The target is the lipoyl-binding domain of dihydrolipoyllysine-residue acetyltransferase, a component of the pyruvate dehydrogenase complex of Azotobacter vinelandii. The site is a patch of beta strands and adjoining loops, where glutamates lie among hydrophobic and polar residues.

Target sequence: PQEVKVPDIGSAGKARVIEVLVKAGDQVQAEQSLIVLESDKASMEIPSPAAGVVESVAVQLNAEVGTGDQILTLR

Starting minibinder, 81 residues: SNDIPEEIAQAFRRLLRYLRRQAKRDPKFAGHYLAYELDDDRGVILFTLIARSGGIIEQLAGPADDVAAQLRPIRTLRRLL

Every structure and binding effect here is inferred by computation, and none is observed in an experiment. Each mutant is compared with the baseline, the best design up to that point.

Problem. Leu16, in the binder's first helix, only grazes target Ile18, Glu19, Val36 and Glu45. What happens with tyrosine in place of Leu16?

Solution. The mutant ranks far worse, and leucine stays. The model finds no reliable pose, so we can only suspect that a broad, rigid ring fits poorly here.

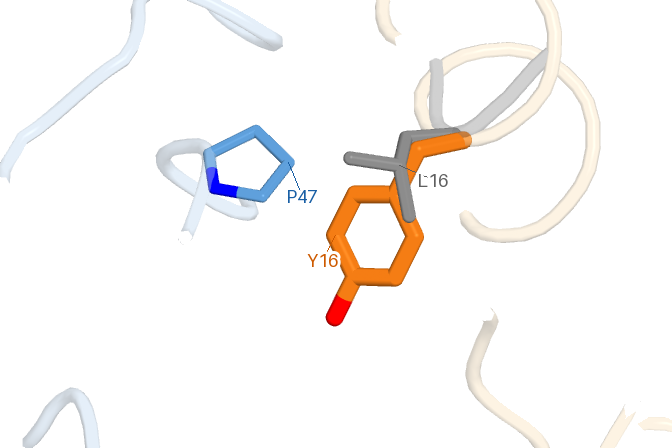
Tyrosine (orange) in place of Leu16 (gray), with target Pro47 (blue) and the old binder laid onto the new pose. The close-ups each come from a single predicted structure, whose polar contacts are dashed; the text follows the consensus of the predictions, so the two can differ.

Problem. Tyr36, on the binder's first strand, rests against target Glu38, Ala42 and Ser43, hydrogen-bonding to Glu38 and pairing backbones with Ser43. How does glutamine fare in its place?

Solution. It is predicted to bind far more weakly and is dropped. No dependable complex emerges. Glutamine can form hydrogen bonds, but probably cannot replace the ring's packing surface.

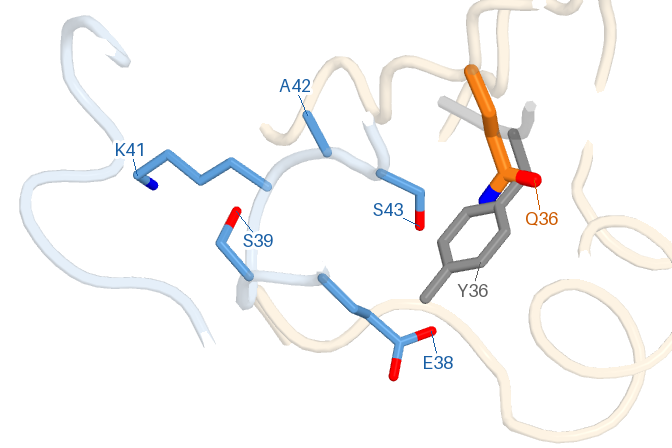
Glutamine in place of Tyr36, with target Glu38, Ser39, Lys41, Ala42 and Ser43.

Problem. Asn2, in the binder's opening loop, brushes target Lys41. What does arginine in its place do?

Solution. The ranking hardly moves, so the baseline stands. A backbone hydrogen bond to Lys41 appears while binder Arg13 loses its packing on target Ile18, and these changes may offset each other.

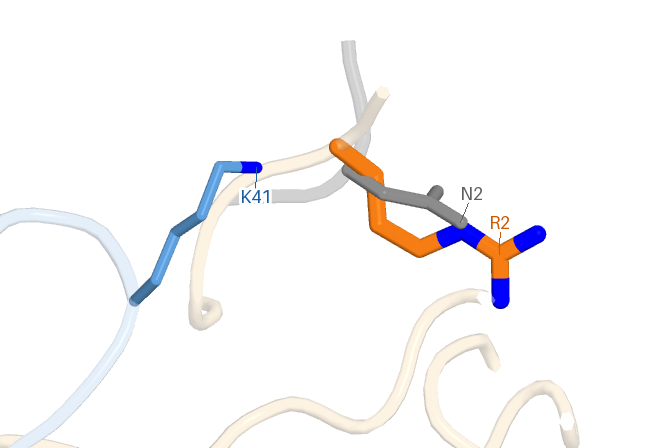
Arginine in place of Asn2, with target Lys41.

Problem. Arg20, in the binder's first helix, lies against target Glu19 and Leu21 and forms salt bridges with Glu19 and Glu45. What follows from aspartate in its place?

Solution. The swap is expected to reduce affinity sharply and is discarded. The pose is uncertain, but a short, negative side chain would likely be repelled by the glutamates that arginine attracts.

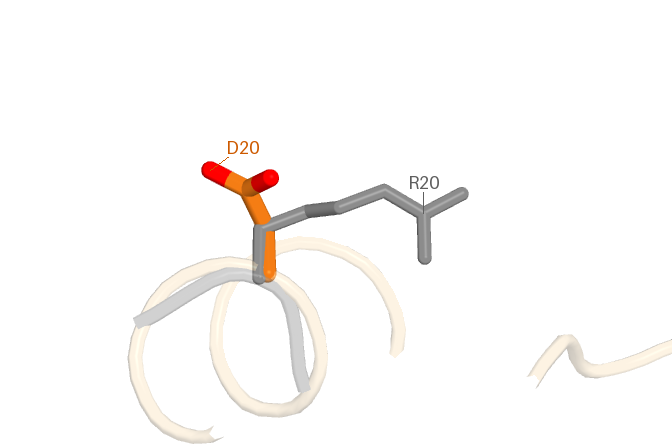
Aspartate in place of Arg20, with the old binder overlaid on the new pose.

Problem. Glu37, on the binder's first strand, packs against target Ala42. Where does threonine in its place rank?

Solution. It ranks worse, and glutamate stays. Threonine only skims target Lys41 and Ala42. The lost packing may outweigh gains elsewhere, where binder Leu16 meets target Ile18 and binder Arg52 hydrogen-bonds to target Gln29.

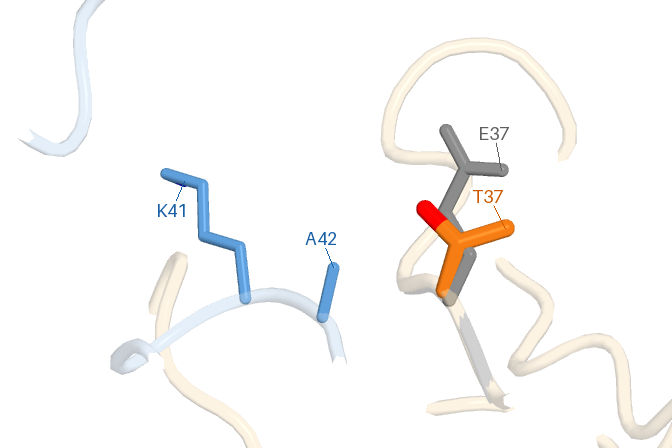
Threonine in place of Glu37, with target Lys41 and Ala42.

Problem. Arg13, in the binder's first helix, leans on target Ile18 and makes a salt bridge with Glu38. What should we expect from lysine in its place?

Solution. The mutant comes out behind in the prediction, with no trustworthy pose, and is set aside. Lysine keeps the charge, which suggests that arginine's longer reach or flat, hydrogen-bonding guanidinium group matters too.

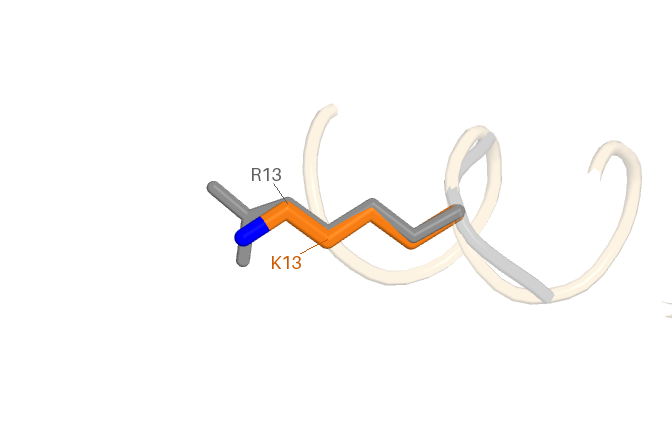
Lysine in place of Arg13, with the old binder overlaid on the new pose.

Problem. Consider the same contacts with target Ile18 and Glu38. What about valine in place of binder Arg13?

Solution. This mutant is far less likely to bind, by the model, so arginine remains. Its placement is unresolved. Valine has neither charge nor reach, which plausibly explains a larger penalty than lysine's.

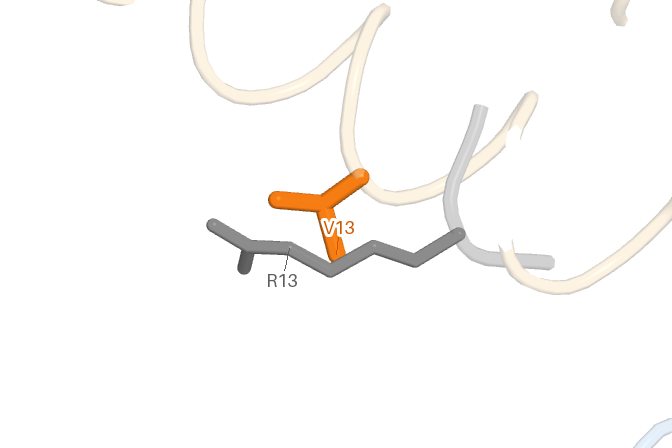
Valine in place of Arg13, with the old binder overlaid on the new pose.

Problem. Return to binder Arg20, beside target Glu19, Leu21 and Glu45. How does histidine do in its place?

Solution. It ranks far worse and is dropped, with no convincing pose. Histidine is shorter and mostly uncharged at neutral pH, so it probably cannot sustain the salt bridges.

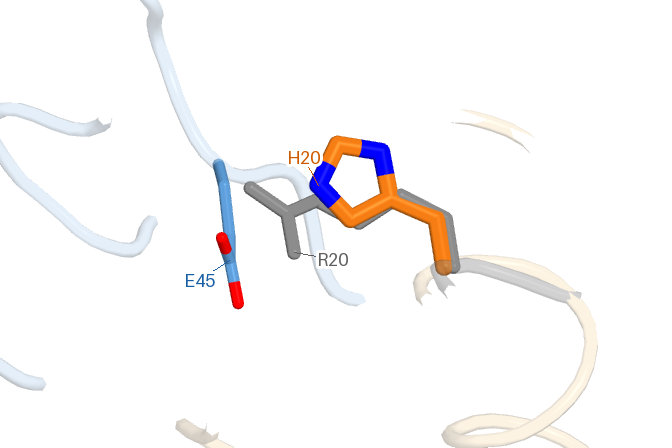
Histidine in place of Arg20, with target Glu45 and the old binder overlaid on the new pose.

Problem. Binder Asn2 makes only glancing contact with target Lys41. What does glutamate in its place bring?

Solution. The mutant is predicted to bind more weakly, and asparagine stays. Glutamate makes a backbone hydrogen bond to Lys41 but no salt bridge. Binder Leu16 gains packing on target Glu19, while binder Arg13 and Glu37 lose theirs on target Ile18 and Ala42, respectively. Those losses may be the cost.

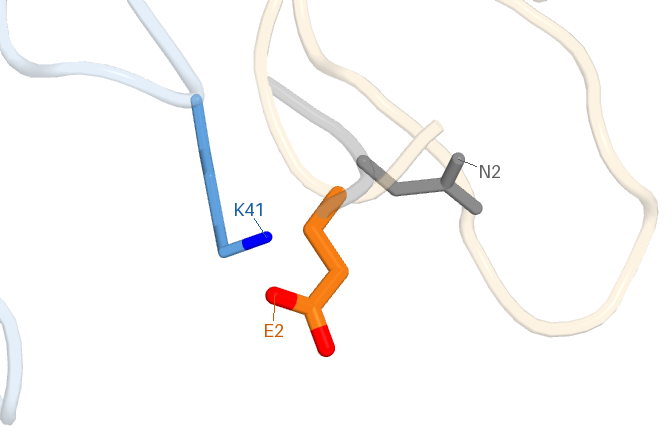
Glutamate in place of Asn2, with target Lys41.

Problem. Tyr33, on the binder's first strand, sits against target Glu45. What happens with arginine in its place?

Solution. The swap is expected to enhance affinity and enters the baseline. Arg33 packs against target Glu45 and Pro47, forms a salt bridge with Glu31 and hydrogen-bonds to that residue's backbone. Nearby, binder Leu34 gains a backbone hydrogen bond to target Glu45 and binder Ala35 meets target Met44, although binder Tyr36 loses its hydrogen bond to target Glu38. Arginine seems to preserve packing with its long stem while delivering positive charge to an acidic loop.

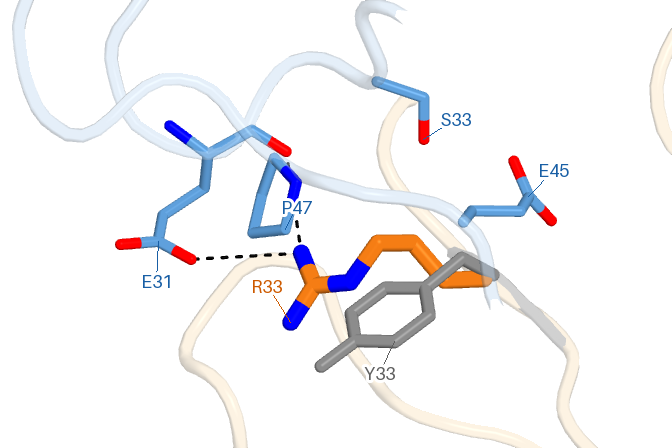
Arginine in place of Tyr33, with target Glu31, Ser33, Glu45 and Pro47 and the old binder overlaid on the new pose.

Problem. Ile4, in the binder's opening loop, shares a backbone hydrogen bond with target Asp40 and rests on Lys41. How does valine in its place compare?

Solution. It comes out ahead in the prediction and is carried forward with Arg33. Valine, also branched but one carbon smaller, makes the same contacts, so they do not explain the gain.

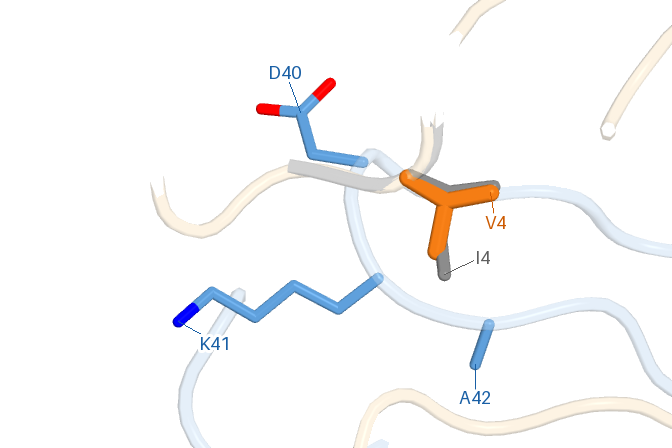
Valine in place of Ile4, with target Asp40, Lys41 and Ala42.

Problem. In this baseline, binder Arg20 still bridges to target Glu19 and Glu45 and touches Leu21. What does asparagine in its place do?

Solution. The mutant falls far behind in the prediction, lacks a reliable pose and is discarded. Aspartate, histidine and asparagine together suggest that this position needs length and positive charge, beyond mere polarity.

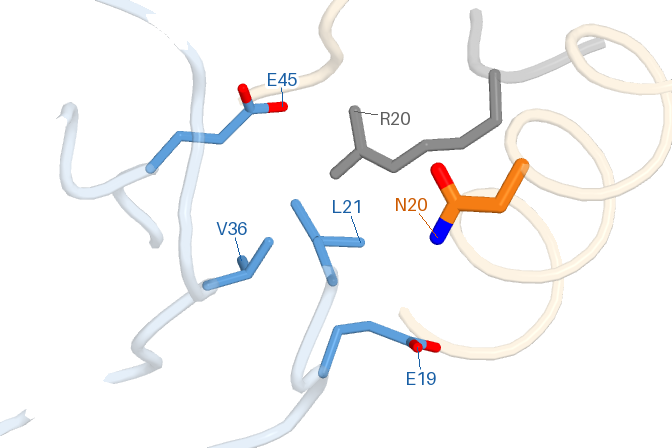
Asparagine in place of Arg20, with target Glu19, Leu21, Val36 and Glu45.

Problem. Binder Asn2 still just brushes target Lys41. What about aspartate in its place?

Solution. The prediction is about level, and the baseline is unchanged. Aspartate also only brushes Lys41, while binder Arg52 gains contacts with target Gln29 and Glu31. Since arginine and aspartate are both tolerated here, charge alone is unlikely to explain glutamate's result.

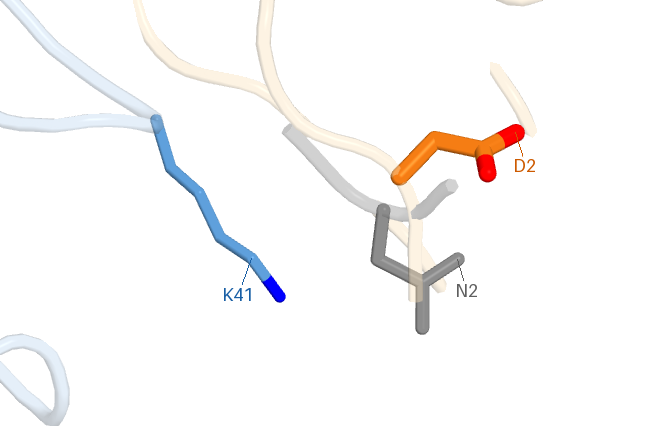
Aspartate in place of Asn2, with target Lys41.

Problem. Binder Tyr36 now packs against target Lys41, Ala42 and Ser43 and pairs backbones with Ser43. How does phenylalanine fare in its place?

Solution. It ranks worse, so tyrosine stays. The residue keeps its contacts, but packing is lost between binder Leu16, Arg33 and Ala35 and target Glu45, Pro47 and Met44, respectively. Taken with the glutamine mutant, this suggests that ring and hydroxyl both help seat the binder.

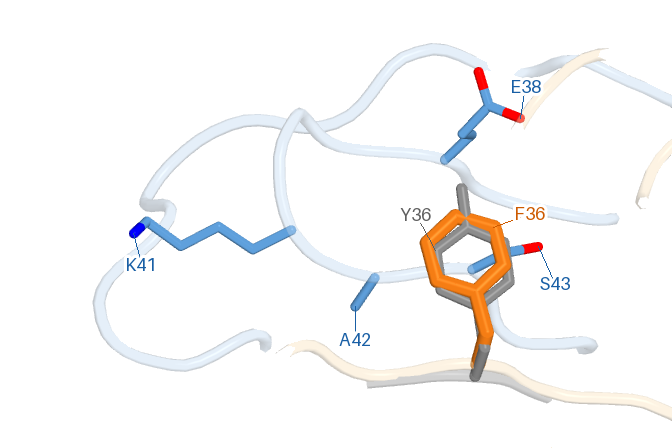
Phenylalanine in place of Tyr36, with target Glu38, Lys41, Ala42 and Ser43.

Problem. Glu58, on the binder's third strand, has no lasting contact with the target. What follows from lysine in its place?

Solution. The mutant is predicted to bind far more weakly and is dropped. Lysine makes no lasting contact either. Binder Phe12 and Leu16 gain packing on target Val36, but binder Arg13 leaves target Ile18 and binder Arg33 loses its hydrogen bond to the backbone of target Glu31. These shifts do not clearly explain so large a penalty.

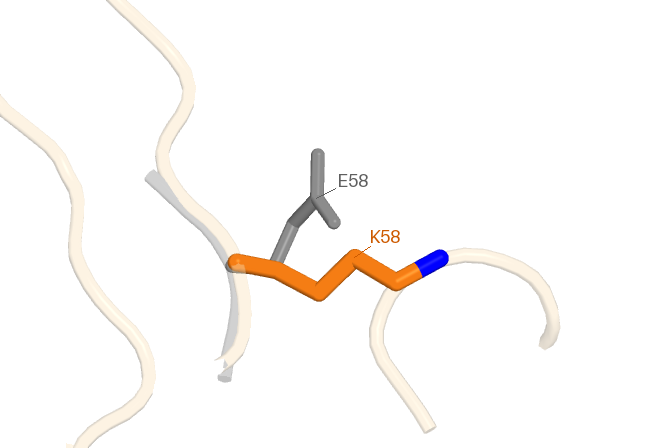
Lysine in place of binder Glu58.

Problem. Leu38, on the binder's first strand, pairs backbones with target Lys41 and packs against it. What does methionine in its place do?

Solution. Predicted affinity is about the same, and leucine is kept. Methionine preserves those contacts, and binder Asp3 gains a salt bridge with Lys41. Either hydrophobic side chain apparently suits the lysine's hydrocarbon stem.

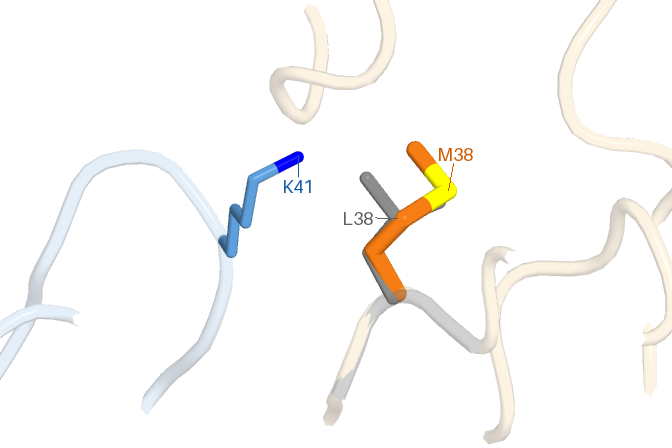
Methionine in place of Leu38, with target Lys41.

Problem. His32, in a binder loop, lightly touches target Glu45. Where does tryptophan in its place rank?

Solution. It ranks worse and is set aside. The larger ring still only grazes Glu45. Binder Phe12 and Leu16 gain packing around target Val36, but binder Arg33 loses its hydrogen bond to the backbone of target Glu31, perhaps disturbed by its bulky neighbor.

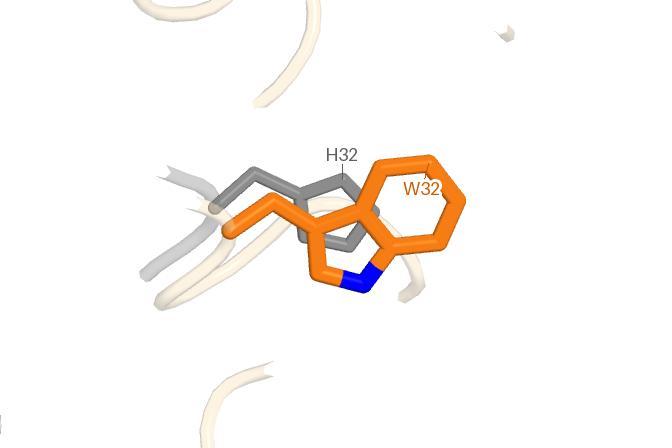
Tryptophan in place of binder His32.

Problem. Leu16, in the binder's first helix, now rests against target Glu45. What happens with arginine in its place?

Solution. The mutant is predicted to bind more tightly and becomes the baseline. The new arginine packs against target Val36 and Glu45, hydrogen-bonds to Ser43 and forms a salt bridge with Glu45. Binder Arg20 gives up its own bridge to Glu45, and binder Phe12 leaves Ser43. A flexible, positive side chain can probably reach these polar partners where tyrosine's rigid ring cannot settle.

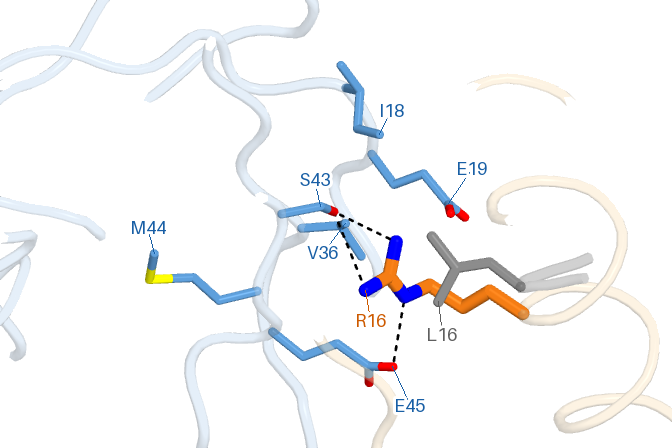
Arginine in place of Leu16, with target Ile18, Glu19, Val36, Ser43, Met44 and Glu45.

The best design overall carries valine in place of Ile4 and arginine in place of both Leu16 and Tyr33. It ranks far better than the start, and its interface is predicted with confidence.

Final sequence: SNDVPEEIAQAFRRLRRYLRRQAKRDPKFAGHRLAYELDDDRGVILFTLIARSGGIIEQLAGPADDVAAQLRPIRTLRRLL

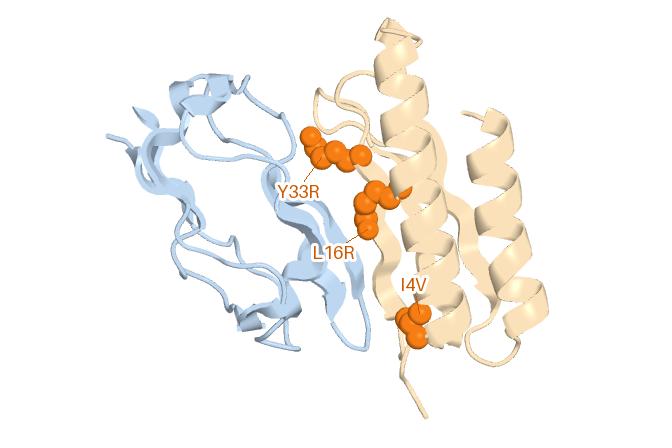
The final complex, with the target pale blue, the binder pale orange and side chains that differ from the start as orange spheres.

What does this target want from a binder? The predictions favor arginines that combine reach with positive charge: binder position 13 facing target Glu38, 16 facing Glu45, 20 facing Glu19 and 33 facing Glu31. They also favor a binder strand that pairs backbones with target Lys41 and Ser43, carrying tyrosine at 36, glutamate at 37 and leucine or methionine at 38. Valine is preferred to isoleucine at binder position 4, where the backbone bonds to target Asp40.

The predictions argue against shortening binder Arg13 or Arg20, placing tyrosine at 16 or tryptophan at 32, and removing either the ring or the hydroxyl of Tyr36. They do not reward positive charge everywhere: arginine at binder position 2 makes little difference, and lysine at 58 is heavily penalized. The charge is favored where a long side chain can carry it to a particular target glutamate.